The target is a metalloregulator ArsR/SmtB family transcription factor from Actinomycetes.

Target sequence: MNASPAVDGVVVELCAVLGDETRWQILTLLGARAASASELSRELPVSRQAIAKHLELLAQVGLAERERAGREVRYRALGSRLTELAEQLETIGRGWDVRLARLKDVAESLPQE

Starting minibinder sequence: SFDISKALKKIADAASSDGKNREKGLKTLKKLRAEVLEELKEAKDDDDDDEVKKLSALLGMVNVVIFWLAKKIAEANS

Computed backbone of the complex, before any changes:
Amino acid sequence: MNASPAVDGVVVELCAVLGDETRWQILTLLGARAASASELSRELPVSRQAIAKHLELLAQVGLAERERAGREVRYRALGSRLTELAEQLETIGRGWDVRLARLKDVAESLPQE
Amino acid sequence: SFDISKALKKIADAASSDGKNREKGLKTLKKLRAEVLEELKEAKDDDDDDEVKKLSALLGMVNVVIFWLAKKIAEANS
Repeated sequence: MNASPAVDGVVVELCAVLGDETRWQILTLLGARAASASELSRELPVSRQAIAKHLELLAQVGLAERERAGREVRYRALGSRLTELAEQLETIGRGWDVRLARLKDVAESLPQE
Repeated sequence: SFDISKALKKIADAASSDGKNREKGLKTLKKLRAEVLEELKEAKDDDDDDEVKKLSALLGMVNVVIFWLAKKIAEANS
């Protein structure tokens, strides 16, 4: 039972994507139903343009996907991917000093250049 | 200053909790979330890009584990 360095890096990167309040709110709303940027801009105090950028990033990292729909581009949350991420954090959290130290190292190493 | 190791320990304990301990884990992480958000606001105000990135990853972990605990609690009650 080993944590791969590459897997830990992916987990931390995805969590960083979800560490934006607006982007998290958008994903939460998409969990309830598919929506377009225009529809989400009616529910959030955020411009349609900013929401569209958040949606594109969520789709790029595989947490949401474009839904084929008539004239509007709609998105839905990929609940299975979010569940998979949570399961990876649960596995890490089963209390091994080595894995916790590694997660800390990755979090502190995020783009420090 | 904010102790990332202590925060990660809280996240890890909550993520691996079961039974009645999930409600306690959820409460702990909601409190931690508020602390991380405040630290993130301060880091952004200070233009500390490195700290912002670290705290964003931490906030994301907290968000995901809160989602997970809520899901597991709901499943247990159904």

All structures and outcomes here come from comparing computed predictions, and none is measured.

Q: In the starting binder, our current lead, Ser5 rests against target Lys104 and Arg33 forms a salt bridge with target Glu21. What is the predicted binding outcome of p.Ser5Ala with p.Arg33Asp?

A: A large reduction. The mutant cannot be placed reliably on the target. Aspartate may repel Glu21, though the alanine could also contribute.

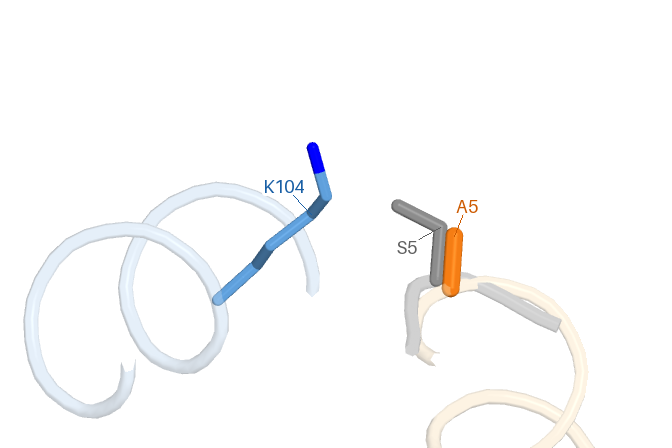
Edit p.Ser5Ala near target Lys104, with the old side chain gray, the new one orange and target residues blue. The close-ups each come from a single predicted structure, whose polar contacts are dashed; the text counts only contacts that most of the models share.

Q: In the binder's first helix, Leu8 meets target Lys104, while Ala12 grazes Gly93 and Leu100. Is a mutant with p.Leu8Pro and p.Ala12Ser predicted to retain less affinity than the current lead?

A: Yes, far less. Ser12 hydrogen-bonds to the target's Gly93 backbone, but Pro8 makes no lasting contact, and binder Ser16, Val65 and Trp68 each lose a partner. Proline probably disturbs the helix.

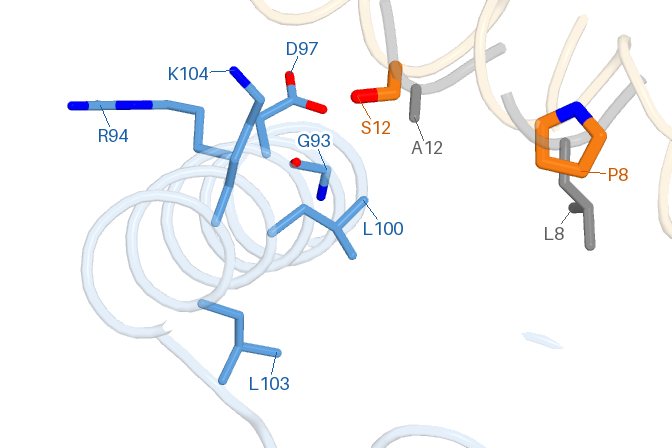
Edits p.Leu8Pro and p.Ala12Ser near target Gly93, Leu100 and Lys104.

Q: In the binder's third helix, Met61 lies against target Val12, Cys15 and Leu103, and Phe67 against Trp24 and Leu82. Should p.Met61Gln with p.Phe67Tyr be considered a predicted gain of binding?

A: No, it is a large loss, with no dependable docking arrangement. Both edits bring polar groups to a greasy surface, where burying them is probably costly.

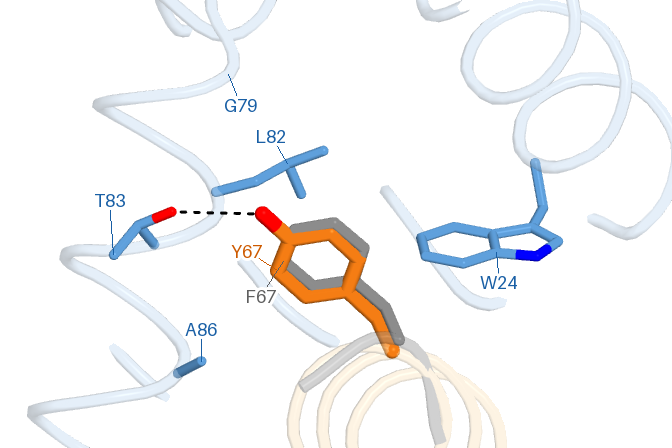
Edit p.Phe67Tyr near target Trp24 and Leu82.

Q: Binder Leu37, in the second helix, leans on target Glu21, and binder Lys71 brushes Thr83. Do p.Leu37Asn and p.Lys71Leu make a stronger predicted binder?

A: No, a much weaker one. Asn37 hardly reaches Glu21, Leu71 has no stable partner, and binder Arg33 loses its salt bridge. Leu37 may help hold that charge pair together.

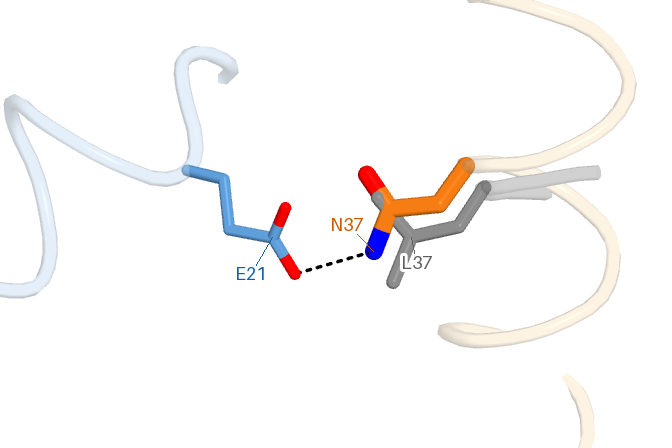
Edit p.Leu37Asn beside target Glu21.

Q: Binder Ala12 skims target Gly93 and Leu100, while binder Phe67 sits against Trp24 and Leu82. What is the predicted outcome of p.Ala12Leu with p.Phe67Leu?

A: A large reduction. Leu12 reaches target Ile92, Trp96 and Leu103, but Leu67 only grazes the ring's former partners. Target Leu89 now meets binder Ala15 instead of Val65. Lost aromatic packing, a nudge from the larger Leu12, or both may be responsible.

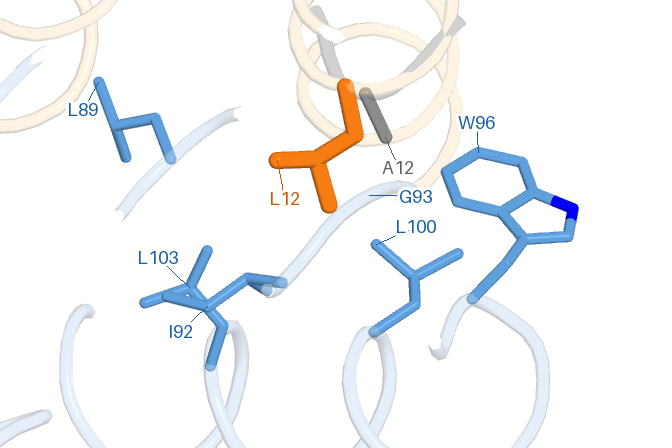
Edit p.Ala12Leu among target Ile92, Trp96 and Leu103.

Q: Binder Ala15 lightly touches target Leu89 and Glu90, and binder Val64 nestles among Leu82, Leu85, Ala86 and Leu89. Are p.Ala15His and p.Val64Ala expected to leave less affinity than the current lead has?

A: Yes, far less, and the way the mutant docks is uncertain. Alanine probably underfills the hydrophobic pocket, while histidine may crowd its edge.

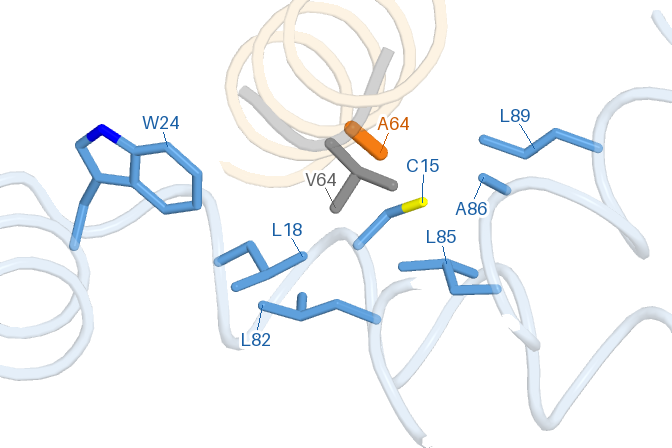
Edit p.Val64Ala among target Leu82, Leu85, Ala86 and Leu89.

Q: Binder Leu40 just reaches target Gly19, and binder Lys54 lies against Glu108. Does p.Leu40Phe with p.Lys54Gln count as a predicted gain of binding?

A: No, it loses binding. Neither new residue holds a contact, and binder Ser16 parts from target Arg94. Removing a positive charge near Glu108 may cost some attraction.

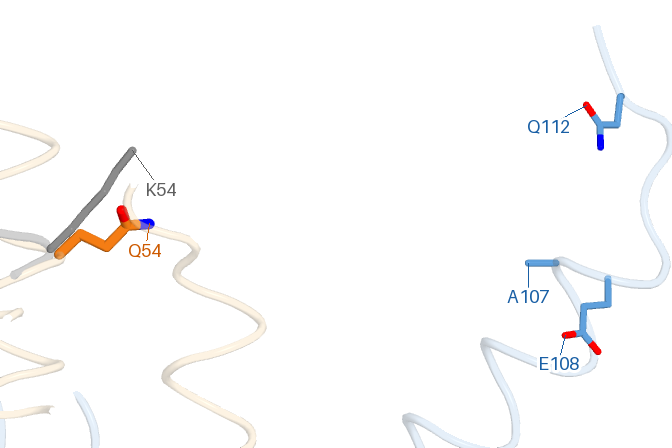
Edit p.Lys54Gln near target Glu108.

Q: Binder Arg33 pairs with target Glu21, and binder Lys54 rests on Glu108. Is the mutant with p.Arg33Gln and p.Lys54Glu a stronger predicted binder?

A: No, it is weaker. Gln33 finds no regular partner, and Glu54 merely brushes target Val106. Both edits remove a positive charge beside a target glutamate, which plausibly explains the decline.

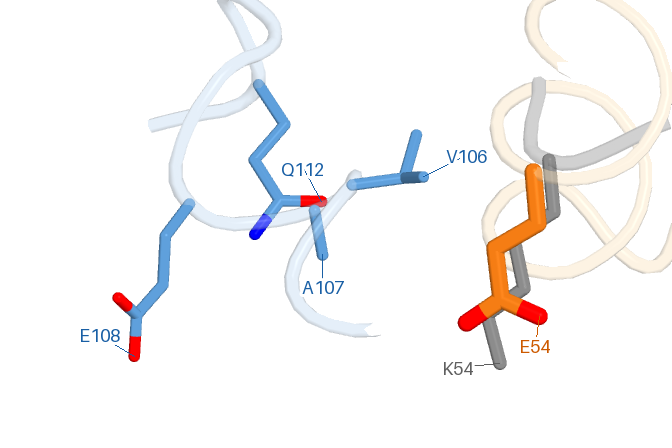
Edit p.Lys54Glu near target Val106 and Glu108.

Q: Binder Leu8 contacts target Lys104, while binder Lys71 grazes Thr83. What is the predicted outcome of p.Leu8Pro with p.Lys71Arg?

A: A large reduction. Pro8 only skims target Trp96, Arg71 still grazes Thr83, and binder Ser16 loses target Arg94. Both mutants carrying Pro8 fare badly, which points to proline distorting the first helix.

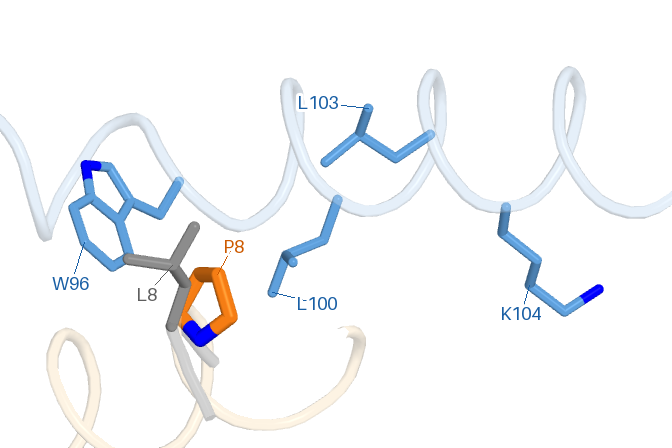
Edit p.Leu8Pro near target Trp96 and Lys104.

Q: Binder Lys9 brushes target Leu100, and binder Trp68 covers Ala86, Glu87 and Glu90. Is a mutant with p.Lys9Arg and p.Trp68Arg predicted to retain less affinity than the current lead?

A: No, it holds more and becomes the current lead. Arg9 forms a salt bridge with target Asp97, and Arg68 forms one with Glu87 while keeping Ala86. Binder Lys72 also pairs with Glu90, and binder Ala12 settles against Leu100. This acidic face seems to suit long, positive side chains, though the credit cannot be divided between the edits.

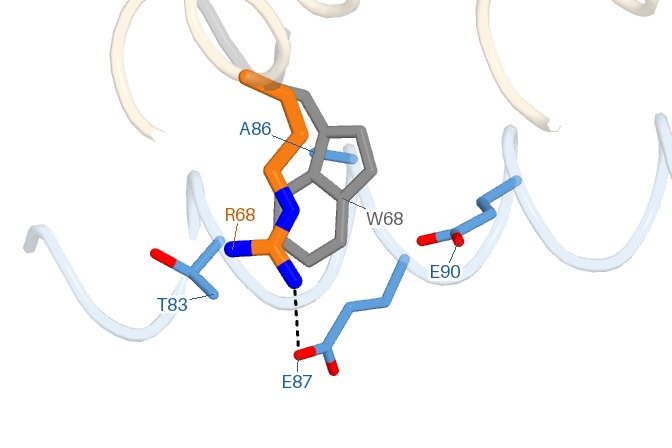
Edit p.Trp68Arg beside target Ala86, Glu87 and Glu90.

Q: Binder Ala12 now rests on target Leu100, and binder Gly60 lies just within reach of Cys15, Leu18 and Gly19. Should p.Ala12Phe with p.Gly60Ile be considered a predicted gain of binding?

A: No, it is a large loss, and no trustworthy complex emerges. Both edits add bulk where the chains run close, so either may wedge them apart.

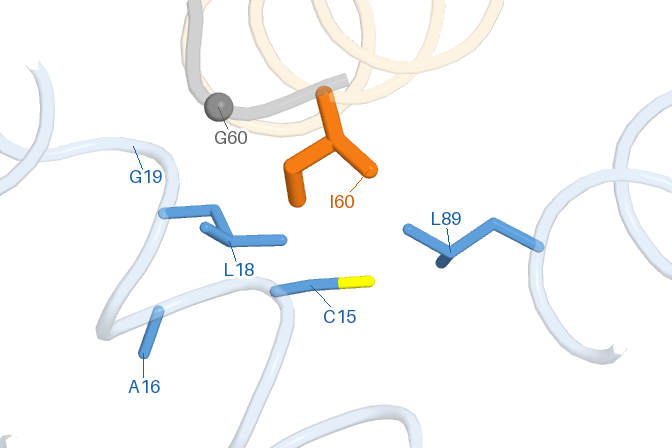
Edit p.Gly60Ile facing target Cys15, Leu18 and Gly19.

Q: In the current lead, Ser16 meets target Arg94, and Arg33 has only a faint contact with target Glu21. Do p.Ser16Ile and p.Arg33Lys make a stronger predicted binder?

A: Yes, and both are carried forward. Ile16 spreads across target Glu90, Gly93 and Arg94, Lys33 restores the salt bridge, and binder Asn63 gains a hydrogen bond to Glu21. Binder Ala12 lets go of Leu100, and Val65 eases off Leu89. Isoleucine may fill the hollow over Gly93, while lysine may fit Glu21 better in this arrangement.

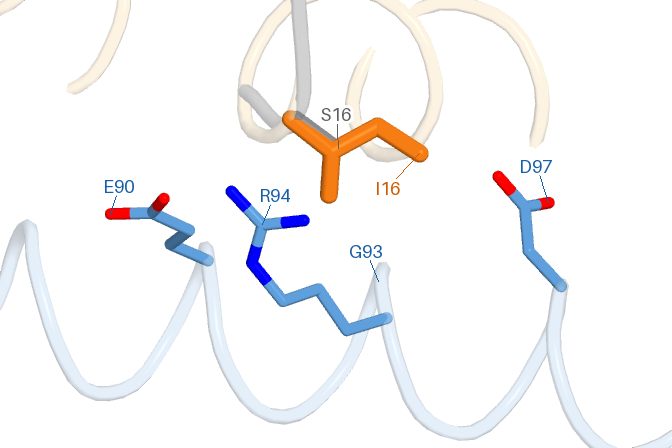
Edit p.Ser16Ile against target Glu90, Gly93 and Arg94.

Q: Binder Leu37 flanks target Glu21. Binder Asn63 hydrogen-bonds to Glu21 and the Leu18 backbone, and touches Trp24. What is the predicted outcome of p.Leu37Ile with p.Asn63Trp?

A: A large reduction. Trp63 keeps the Trp24 contact but loses the hydrogen bonds, Ile37 hardly meets Glu21, and the Lys33 salt bridge goes. Binder Lys53 gains a hydrogen bond to the target's Leu110 backbone, which apparently cannot replace the network around Glu21.

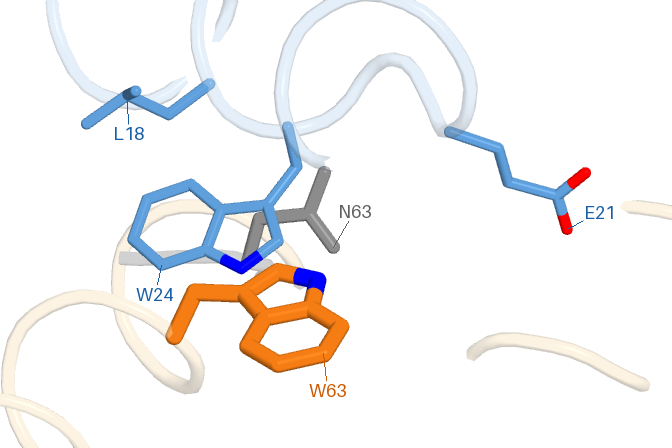
Edit p.Asn63Trp near target Leu18, Glu21 and Trp24.

Q: Binder Met61 now lies on target Cys15 and Leu89, while binder Arg68 touches Ala86 and pairs with Glu87. Are p.Met61Ala and p.Arg68Glu expected to leave less affinity than the current lead has?

A: Yes, far less. Ala61 keeps only Leu89, and Glu68 only Ala86. The likely costs are a gap in the hydrophobic core and an acid facing the target's acids.

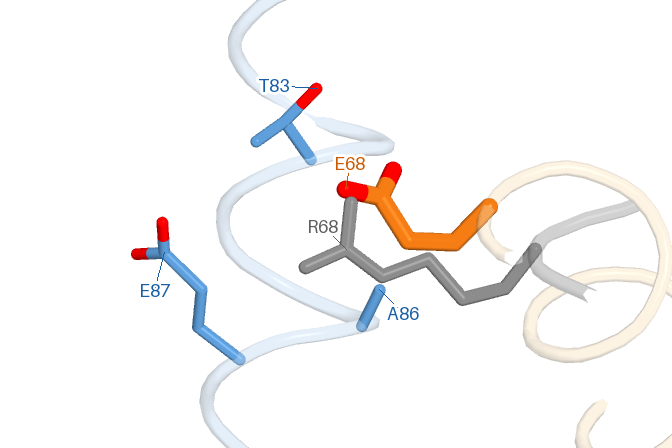
Edit p.Arg68Glu beside target Ala86 and Glu87.

Q: Binder Ala12 now sits against target Trp96, and binder Asn63 bonds to Leu18 and Glu21 beside Trp24. Does p.Ala12Ile with p.Asn63Ser count as a predicted gain of binding?

A: No, it loses binding. Ile12 meets target Gly93 instead, and Ser63 keeps only Trp24, although binder Lys71 gains a hydrogen bond to target Thr83. Tryptophan also lost the hydrogen bonds at 63, suggesting that asparagine has the reach and polar groups this site needs.

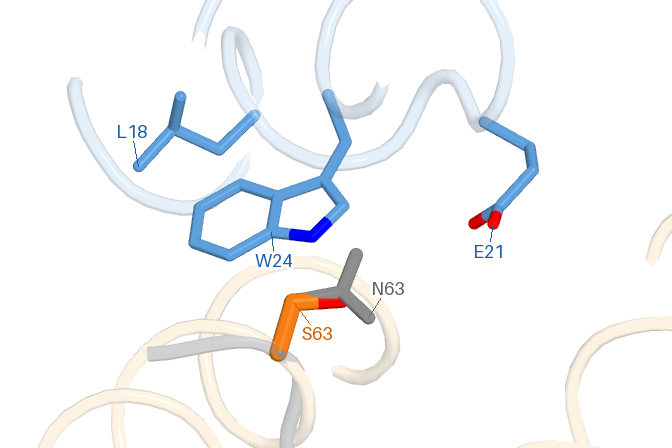
Edit p.Asn63Ser near target Leu18, Glu21 and Trp24.

Q: Binder Lys33 forms a salt bridge with target Glu21, and binder Lys71 skims Thr83. Do p.Lys33His and p.Lys71Leu make a stronger predicted binder?

A: No, it binds about as well, and the current lead stays. His33 hydrogen-bonds to Glu21, binder Leu59 also reaches that glutamate, and Leu71 makes no consistent contact. The hydrogen bond may stand in for the salt bridge. Since Leu71 is tolerated here, Asn37 looks the likelier cause of their earlier joint loss.

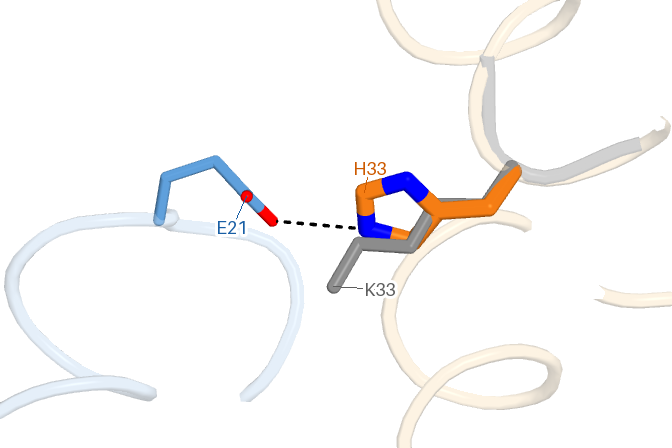
Edit p.Lys33His beside target Glu21, with the old binder laid onto the new pose.

Q: Binder Gly60 lightly touches target Cys15, Leu18 and Gly19, and binder Val65 grazes Leu89. What is the predicted outcome of p.Gly60Val with p.Val65Leu?

A: A large reduction, with no reliable placement on the target. As with isoleucine, a branched side chain at 60 probably blocks close approach, though Leu65 may contribute.

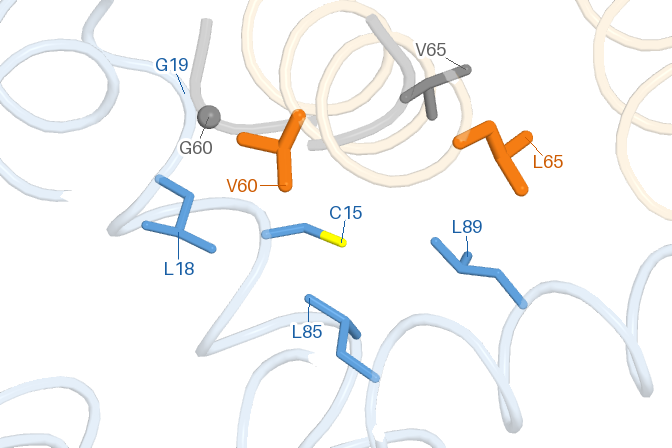
Edits p.Gly60Val and p.Val65Leu near target Cys15, Leu18, Gly19 and Leu89.

Q: Binder Ala57 rests on target Ala16, and binder Phe67 on Trp24 and Leu82. Is a mutant with p.Ala57Val and p.Phe67Trp predicted to retain less affinity than the current lead?

A: No, it holds more, and both edits are kept. Val57 adds target Val12, Trp67 adds Thr83, and both keep their old partners, while binder Val64 regains Leu82. The larger side chains probably fill spare room at either end of the hydrophobic patch.

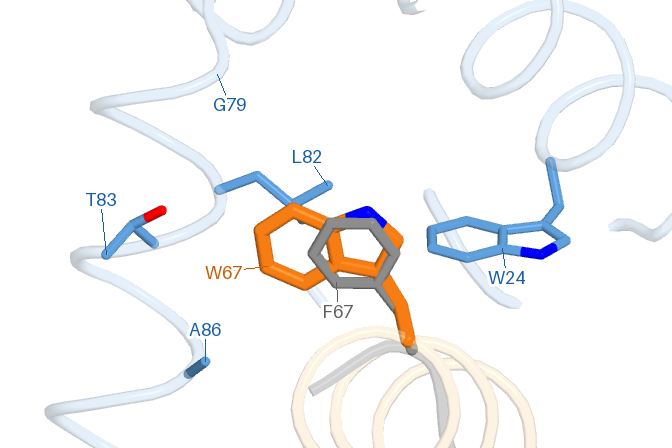
Edit p.Phe67Trp against target Trp24, Leu82 and Thr83.

This last mutant is the best overall, carrying p.Lys9Arg, p.Ser16Ile, p.Arg33Lys, p.Ala57Val, p.Phe67Trp and p.Trp68Arg. It is predicted to bind far better than the starting design, and its interface is modelled with confidence.

Final sequence: SFDISKALRKIADAAISDGKNREKGLKTLKKLKAEVLEELKEAKDDDDDDEVKKLSVLLGMVNVVIWRLAKKIAEANS

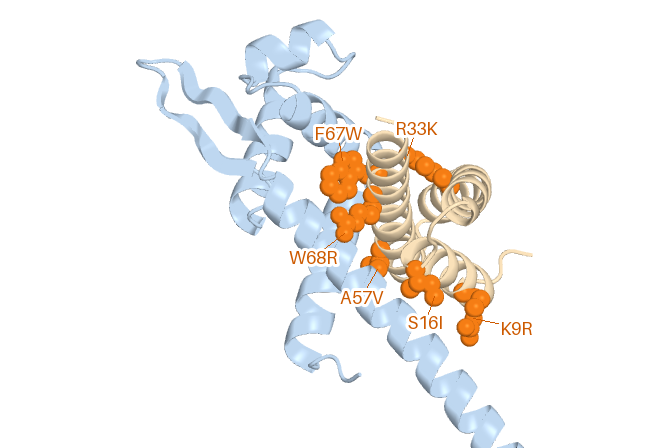
The final complex, with the target pale blue, the binder pale orange and the side chains that differ from the start as orange spheres.

What does this target want from a binder? Every edit came paired, so lessons about single positions are inferences. The predictions favor a hydrophobic core on the binder's third helix: Val57 on target Val12 and Ala16, Met61 on Cys15 and Leu89, Val64 in the leucine-lined pocket, and a large aromatic, Trp67, over Trp24, Leu82 and Thr83. On the first helix they favor Ile16 over target Gly93 and Arg94, with alanine kept at 12.

Around that core, they favor partners for the target's acids. Binder Arg68 pairs with Glu87 and Glu90, the latter shared with Lys72. Target Glu21 is served by binder Lys33 (histidine seems tolerated), Leu37 and Asn63, which also bonds to the target's Leu18 backbone. Arg9's salt bridge is not evident in the final model, where binder Asp13 sits near target Asp97, an untested like-charge pairing.

The predictions argue against proline at binder position 8, bulk at 12 or 60, smaller or more polar side chains in the core, replacing Leu37 or Asn63, and acids at 33, 54 or 68.